Nanobody design against a DUF4440 domain-containing protein

The target is a DUF4440 domain-containing protein from Cytophagales: MNKLQIMVFALVWGGLLATHTSANAQTHKKDMEKIQTLITTIVGAADSRNATTLEKHLHPEFRVVANRFGGDDAKVLPKKVYLDLIKAGKIGGDKRSIAIESIDVKDHIAVAKATLTGSKAVFTSFYQFVKNAQNEWLLINDMPLINAKN

The starting nanobody, numbered sequentially along its chain: QVQLVESGGGLVQAGGSLRLSCAASGRTFSINVMGWFRQAPGKEREFVAAIILIYDFTYYADSVKGRFTISRDNAKNTVYLQMNSLKPEDTAVYYCAAARGYENVKREENYNYWGQGTQVTVSS

The two are predicted to dock like this:
């Protein structure tokens, strides 16, 4: 085997490894960006009472879990109830600024922490996301701590 | 700075129904909880029902669960108390109350604003 054949072999392997490593890093970066965009989209849809957009990005088993909000224990708001309240104008409609504090993506699951500041309340939300069979990210759980601004 | 006006009280036969209304006016943007309390003659004022306006979470006293329903109308800054299957022991002055905070809604000391009350009398 001459020096030219060895050099060609090394270049092929080096190019393949670099391409594979770059593709994996880009996939992880894409998922991080998708979660950031998803939070912004969901919060914006709730603020504008856009139930159609909300339903599209919420997993069928989505719920809000509000611990000690008005009481001493957790209250669970299933997806249908949450969307019905949006449609009825009972919740939403207050524009909130978004500060995403952390996002952790592991394969087909993710968690995030965000602070949402509205005119009447500050929400510290812990979010959970899943990637479905179609590789779409969906919000499956929101656990807010809600403090009045009054 | 917030005024609460109750209406809909009156005399009703046992087993009957009545709907109370509480209209809020003034600086209503600061209100996050609305509730109902009642006081019978010679008794302490007690919690009846409350609603947290941001998620419409509702809370009821055990004595009224299944019979009373609290609801609201955002367009009118009004809450309602639908009282069904009324009993003589429901006879009381009913007070509307409002809070700026989200503390335990069953505790009257957490409410910042109070109405003048409306009499409900349930006859046998």
């Amino acid at each position: 085997m001459n020096k030219l054949q060895i050099m060609v072999f090394a270049l092929v392997w080096g190019g393949l490894l670099a391409t594979h490593t770059s593709a994996n890093a880009q996939t992880h970066k894409k998922d991080m960006e998708k979660i950031q965009t998803l939070i912004t989209t969901i919060v914006g849809a709730a603020d504008s009472r856009n139930a159609t957009t909300l339903e599209k990005h919420l997993h069928p088993e989505f719920r809000v879990v509000a611990n000690r909000f008005g009481g001493d224990d957790a209250k669970v708001l299933p997806k249908k109830v949450y969307l019905d309240l949006i449609k009825a104008g009972k919740i939403g409609g207050d524009k909130r600024s978004i500060a995403i504090e952390s996002i952790d993506v592991k394969d087909h699951i993710a968690v995030a922490k965000a602070t949402l500041t509205g005119s009447k309340a500050v929400f510290t939300s812990f979010y959970q996301f899943v990637k479905n069979a179609q590789n779409e990210w969906l919000l499956i759980n929101d656990m807010p701590l809600i403090n009045a601004k009054n | 700075q917030v005024q609460l006006v109750e209406s809909g009280g009156g005399l009703v036969q046992a087993g009957g129904s009545l709907r109370l209304s509480c209209a809020a006016s003034g600086r209503t943007f600061s209100i996050n909880v609305m509730g109902w309390f009642r006081q019978a003659p010679g008794k302490e004022r007690e919690f009846v029902a409350a609603i947290i306006l941001i998620y419409d979470f509702t809370y009821y006293a055990d004595s009224v669960k299944g019979r009373f329903t609290i609801s609201r109308d955002n367009a009118k800054n009004t809450v309602y108390l639908q009282m069904n299957s009324l009993k003589p022991e429901d006879t009381a002055v009913y007070y509307c109350a409002a809070a700026r905070g989200y503390e335990n809604v069953k505790r009257e000391e957490n409410y910042n604003y109070w109405g003048q009350g409306t009499q409900v009398t349930v006859s046998s």

All structures and effects described here are computed predictions, and none rests on a binding measurement.

Step 1. The nanobody mutations Leu53→Thr, Ile54→Val and Phe57→Val made the modelled interaction far weaker. Leu53 had only grazed target Lys90, but Ile54 had rested on target Phe69 and Phe123, and Phe57 on target Ala66, Phe69, Lys75 and Leu77. The variant could not be placed with confidence. Shrinking two hydrophobic side chains in CDR2 probably left this surface poorly covered, and the starting design was kept.

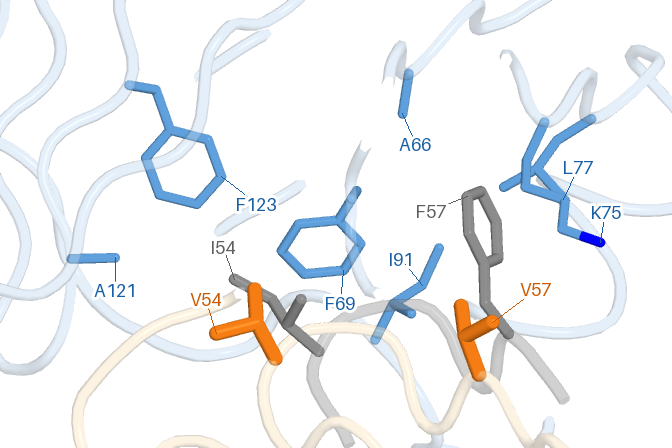
Ile54→Val and Phe57→Val near target Phe69, Leu77 and Phe123, with old side chains gray, new ones orange and target residues blue. Throughout, dashed lines are the polar contacts of just the one model drawn; the text counts only contacts that most of the models share.

Step 2. With Asp56→Glu and Glu103→Gly, predicted affinity was higher, and this became the best design so far. Glu56 lay against target Leu85 and Lys90, as the aspartate had, while position 103 still only brushed target Gly70. Elsewhere, Ile54 traded target Phe69 for Ile146, Tyr55 reached target Val64, and Tyr59 reached target Gly71. The longer glutamate may have let CDR2 settle differently, although neither mutation was tested alone.

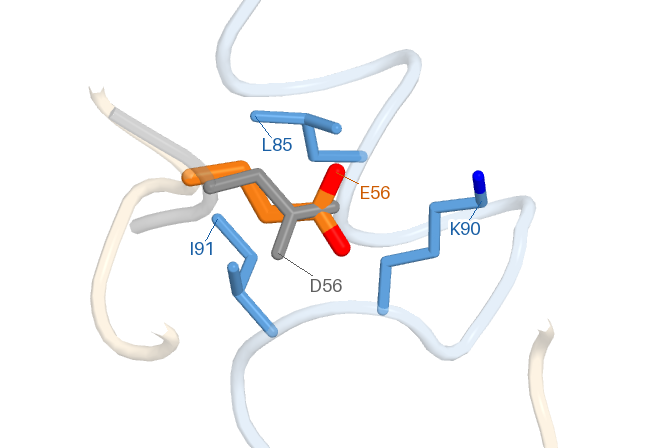
Asp56→Glu beside target Leu85, Lys90 and Ile91.

Step 3. Ile54→Asp with Tyr55→Ile weakened the modelled interaction. Asp54 gave up target Phe123 and Ile146 for a salt bridge to Lys120, which also gained a hydrogen bond from binder Asn32. Tyr55 had spanned target Val64, Leu77, Tyr82, Ile91 and Ile146, whereas isoleucine met only Phe69 and Ile91. Binder residues 57 to 59 lost contacts too. The new polar interactions apparently could not repay the lost packing.

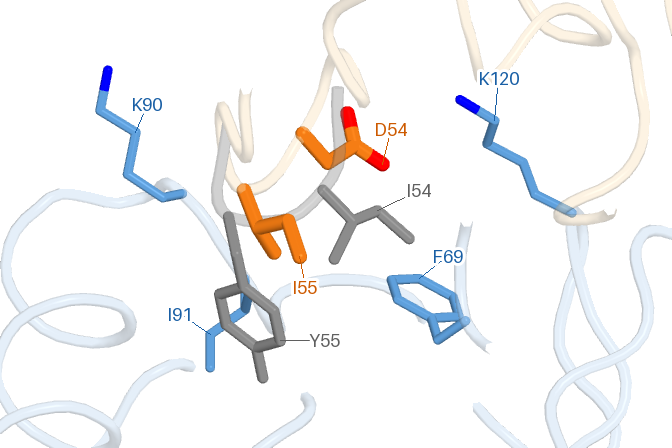
Tyr55→Ile and Ile54→Asp near target Phe69, Ile91 and Lys120, with the old binder laid onto the new pose.

Step 4. Predicted affinity was far lower after Ile54→Leu, Tyr55→Ser and Tyr102→Glu, and no reliable binding mode emerged. Serine could hardly fill the hydrophobic site that Tyr55 had occupied, which makes it a plausible culprit. However, the same variant reshaped the side chain facing target Phe123 and removed the CDR3 ring lying on target Phe69, Ile146, Asn147 and Ala148, so the causes could not be separated.

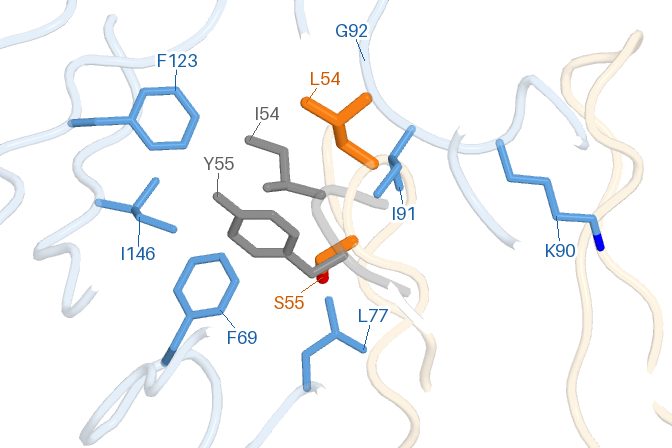
Tyr55→Ser and Ile54→Leu near target Leu77, Ile91, Phe123 and Ile146, with the variant laid onto the earlier design's pose.

Step 5. Phe29→Asp, Ile52→Thr and Ile54→Gln strengthened the modelled interaction, and all were carried forward. Thr52 kept its predecessor's contact with target Phe69, and Gln54 moved there from Phe123 and Ile146. Tyr55 gained target Phe123 and Pro144. In CDR1, residues 29 and 31 lost their backbone hydrogen bonds to target Lys120, while in CDR3 Tyr102 left target Asn147. Better seating of Tyr55 may have outweighed those losses.

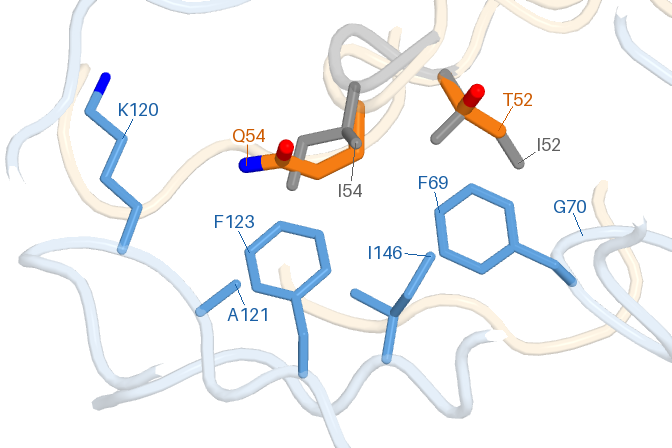
Ile54→Gln and Ile52→Thr near target Phe69, Phe123 and Ile146.

Step 6. The pair Phe57→Asp and Tyr102→His gave a much lower predicted affinity. Phe57 had covered target Ala66, Phe69, Lys75 and Leu77, and Tyr102 had lain on target Phe69, Ile146 and Ala148. The model found no convincing placement for the variant. Even with a lysine nearby, a short carboxylate seems a poor substitute for a ring on this mostly nonpolar patch, though the histidine may have contributed.

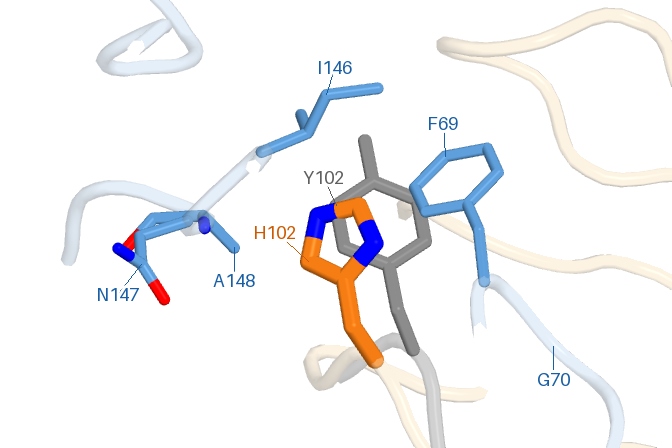
Tyr102→His near target Phe69, Ile146 and Ala148, with the variant laid onto the earlier design's pose.

Step 7. When Gln54→Lys, Phe57→Tyr and Asn104→Thr were combined, the modelled interaction became much weaker. The pose was too uncertain to read new contacts from. Lysine introduced a charge where Gln54 had touched target Phe69, tyrosine added a hydroxyl to a well-packed ring, and threonine replaced the side chain that had hydrogen-bonded to target Asp72. Any of these could have mattered.

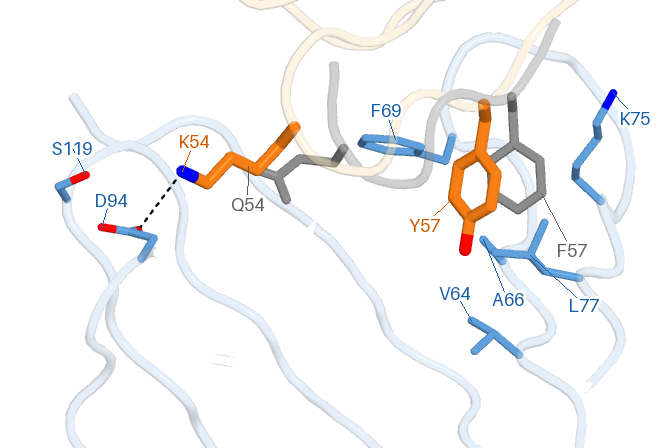
Phe57→Tyr and Gln54→Lys near target Ala66, Phe69, Lys75 and Leu77.

Step 8. Tyr55→Leu, Thr58→Asp and Tyr59→Asp lowered predicted affinity. Leu55 kept target Val64, Leu77 and Ile146 and picked up Phe69, but lost Tyr82, Phe123 and Pro144. Asp58 preserved the backbone hydrogen bond to target Lys75. Asp59 formed a salt bridge with that lysine, giving up the tyrosine's hydrogen bond to the target Phe69 backbone and its packing on Gly70 and Gly71. As in step 3, charge pairing did not seem to make up for aromatic packing.

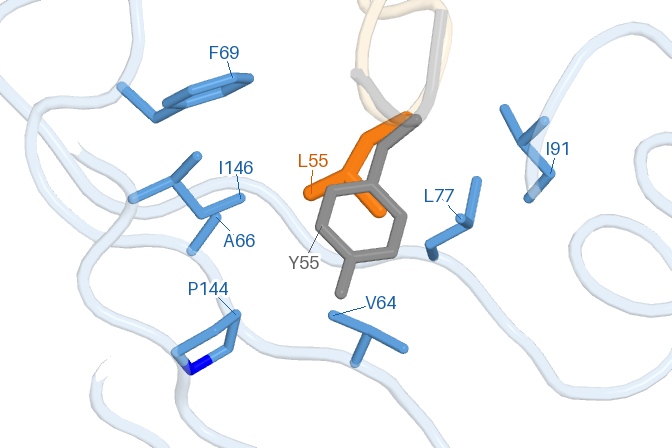
Tyr55→Leu among target Val64, Phe69, Leu77 and Ile146.

Step 9. Val33→Ile and Tyr102→Gly raised predicted affinity, giving a new best design so far. Neither new residue held a steady contact, so Tyr102's packing and its backbone hydrogen bond to target Gly70 were gone. Tyr55 also left target Pro144. In exchange, Thr28 and Asn32 hydrogen-bonded to target Lys120, and Tyr59 to the target Gly71 backbone. The benefit was presumably indirect. Since the ring at 102 proved dispensable here, the CDR2 mutations became the likelier causes in steps 4 and 6.

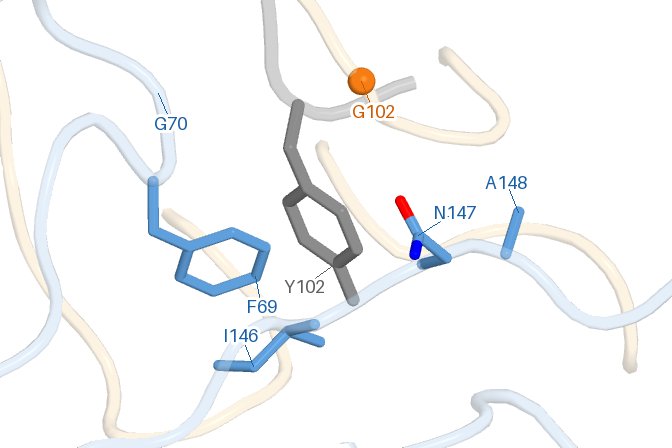
Tyr102→Gly near target Phe69, Gly70, Ile146 and Ala148.

Step 10. Arg100→Asn with Gly103→Asp left predicted affinity about the same, and neither was kept. Both positions stayed peripheral, with 100 grazing target Ala148 and 103 grazing target Gly70. Tyr55 regained target Pro144 and Gly102 made a backbone hydrogen bond to target Gly70, without evident benefit. This stretch of CDR3 appeared tolerant of changes in charge.

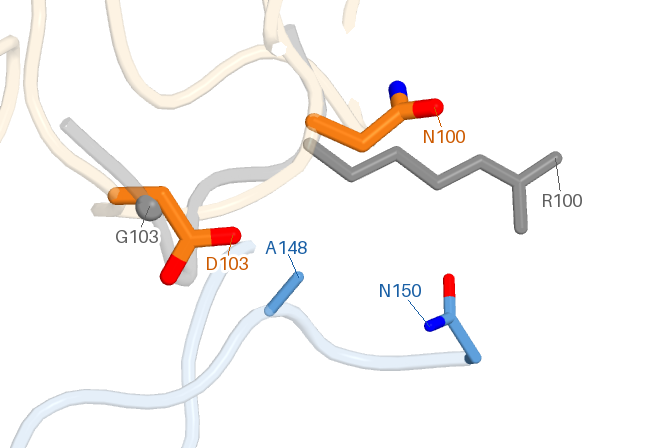
Arg100→Asn and Gly103→Asp, shown with target Ala148 and Asn150.

Step 11. The modelled interaction was weaker with Tyr55→Phe, Arg100→Asn and Val105→Ile. Phe55 retained all the tyrosine's packing partners and added target Pro144. Asn100 remained marginal, and Ile105 held target Gly70 through the same packing and backbone hydrogen bond as valine. The contacts did not explain the decline.

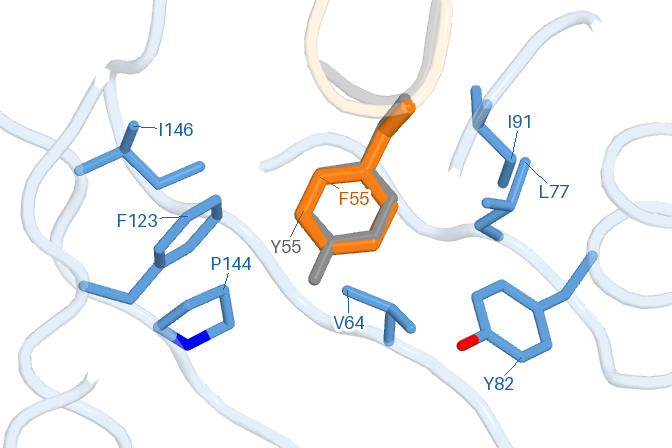
Tyr55→Phe among target Val64, Leu77, Tyr82 and Phe123.

Step 12. Tyr55→Phe and Val105→Ile, this time with Arg100 in place, also lowered predicted affinity. Positions 55 and 105 made the same contacts as in step 11. The arginine mutation was therefore not needed for the loss, which pointed to the missing hydroxyl at 55, the extra bulk at 105, or both.

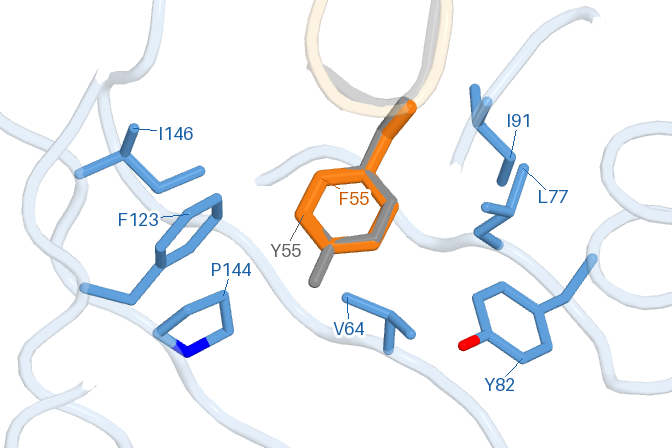
Tyr55→Phe with target Tyr82, Phe123, Pro144 and Ile146.

Step 13. Pairing Tyr55→Phe with Glu56→Asp weakened the modelled interaction. Phe55 packed as in the previous two steps, while the shorter acid at 56 touched target Leu85 instead of Lys90, perhaps a less useful position for a negative charge. Phenylalanine was common to all these losses, suggesting that the tyrosine hydroxyl mattered, although it was never removed on its own and no steady hydrogen bond to the target accounted for it.

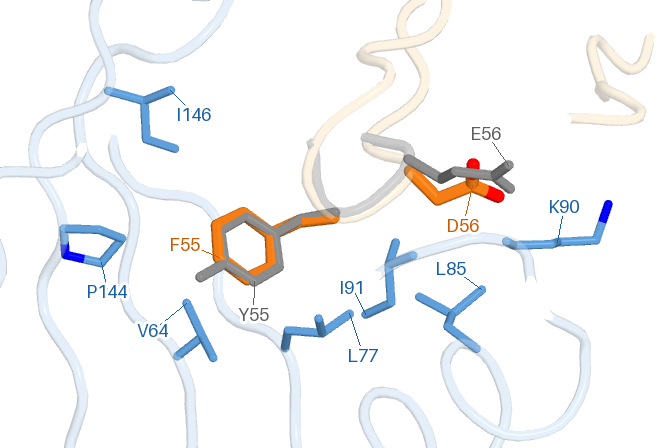
Tyr55→Phe and Glu56→Asp near target Leu77, Leu85, Lys90 and Ile146.

Step 14. Tyr55→Phe, Ala99→Gly and Val105→Ile made predicted affinity far lower. Residue 99 had no steady target contact in either form, yet it was the only difference from the milder loss in step 12. Thr58 and Tyr59 lost their hydrogen bonds to target Lys75 and Gly71, respectively, while Arg100 settled on target Ala148. In this background, glycine may have loosened the base of CDR3 and disturbed the neighbouring loop.

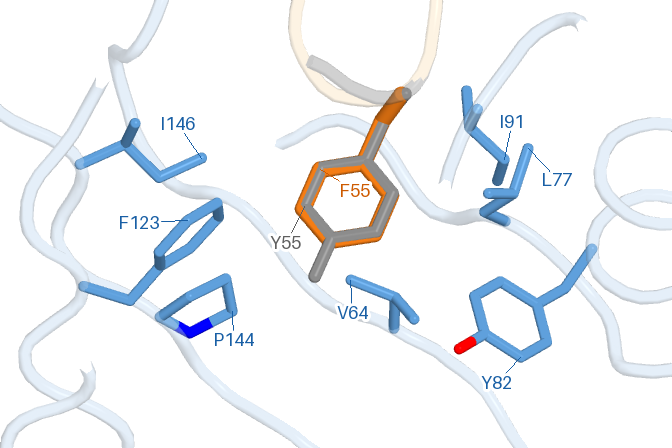
Tyr55→Phe near target Val64, Leu77, Phe123 and Ile146.

Step 15. After Asp29→Asn and Tyr55→Asp, the modelled interaction was far weaker, with no dependable pose. Asp29 had only skimmed target Ser119 and Lys120, so its conservative replacement was the less likely cause. Aspartate at 55 would both vacate much of the tyrosine's site and bring a charge among hydrophobic side chains.

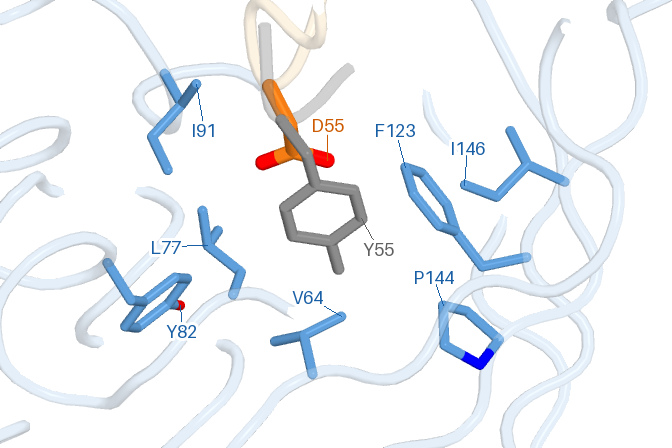
Tyr55→Asp near target Val64, Leu77, Tyr82 and Phe123, with the variant laid onto the earlier design's pose.

Step 16. Gln54→Met and Tyr55→Met lowered predicted affinity. Met54 matched the glutamine's contacts, which by then covered target Phe69, Ala121, Phe123 and Ile146. Met55 resembled the earlier leucine, gaining target Phe69 but losing Tyr82 and Phe123. Thr28 and Asn32 also lost their hydrogen bonds to target Lys120. Hydrophobicity alone did not seem enough to replace the tyrosine.

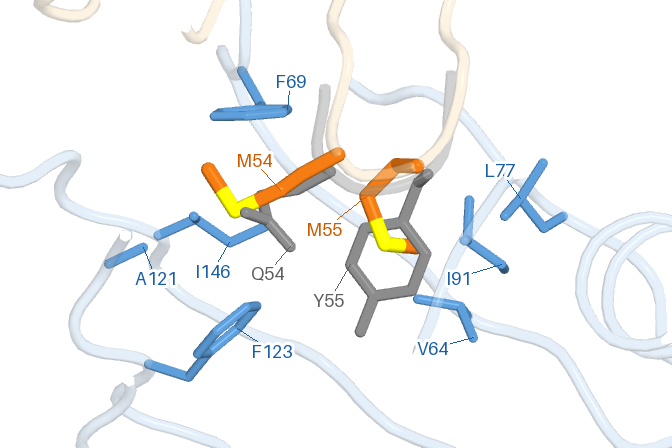
Gln54→Met and Tyr55→Met near target Val64, Phe69, Phe123 and Ile146.

The best design overall came from step 9, with a confidently modelled interface and far higher predicted affinity than the start. It carried Phe29→Asp, Val33→Ile, Ile52→Thr, Ile54→Gln, Asp56→Glu, Tyr102→Gly and Glu103→Gly.

Its sequence: QVQLVESGGGLVQAGGSLRLSCAASGRTDSINIMGWFRQAPGKEREFVAAITLQYEFTYYADSVKGRFTISRDNAKNTVYLQMNSLKPEDTAVYYCAAARGGGNVKREENYNYWGQGTQVTVSS

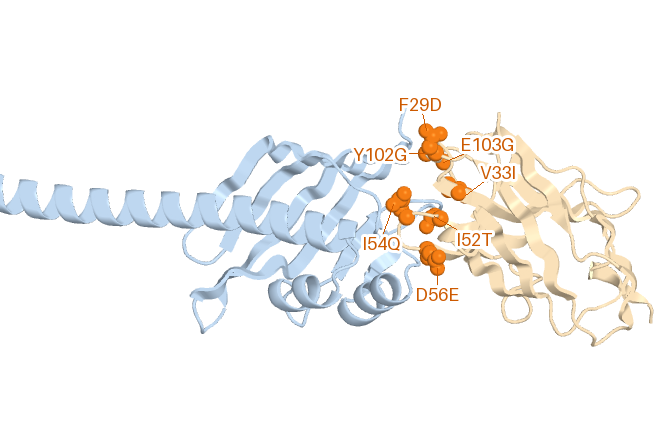
The final complex, with the target pale blue, the binder pale orange and side chains that differ from the start as orange spheres.

The predictions favor a binder that grips this target mainly through CDR2. They favor tyrosine at 55, against target Val64, Leu77, Tyr82, Phe123 and Ile146, and phenylalanine at 57, against target Ala66, Phe69, Lys75 and Leu77. Every variant that replaced either fared worse, though always alongside other mutations. Around these rings, the preferred set was threonine at 52 and uncharged glutamine at 54 on target Phe69, glutamate at 56 beside target Lys90, and tyrosine at 59 along target residues 69 to 71.

Hydrogen bonds involving backbone atoms secured the edges, linking binder Thr28 and Asn32 to target Lys120, Thr58 to target Lys75, framework Arg72 to target Lys90, and Val105 to target Gly70. CDR3 needed no large side chain at 100, 102 or 103. The predictions argue against small or charged residues at 55 and 57, charge at 54, glycine at 99, and trading hydrophobic packing for salt bridges to the target's lysines.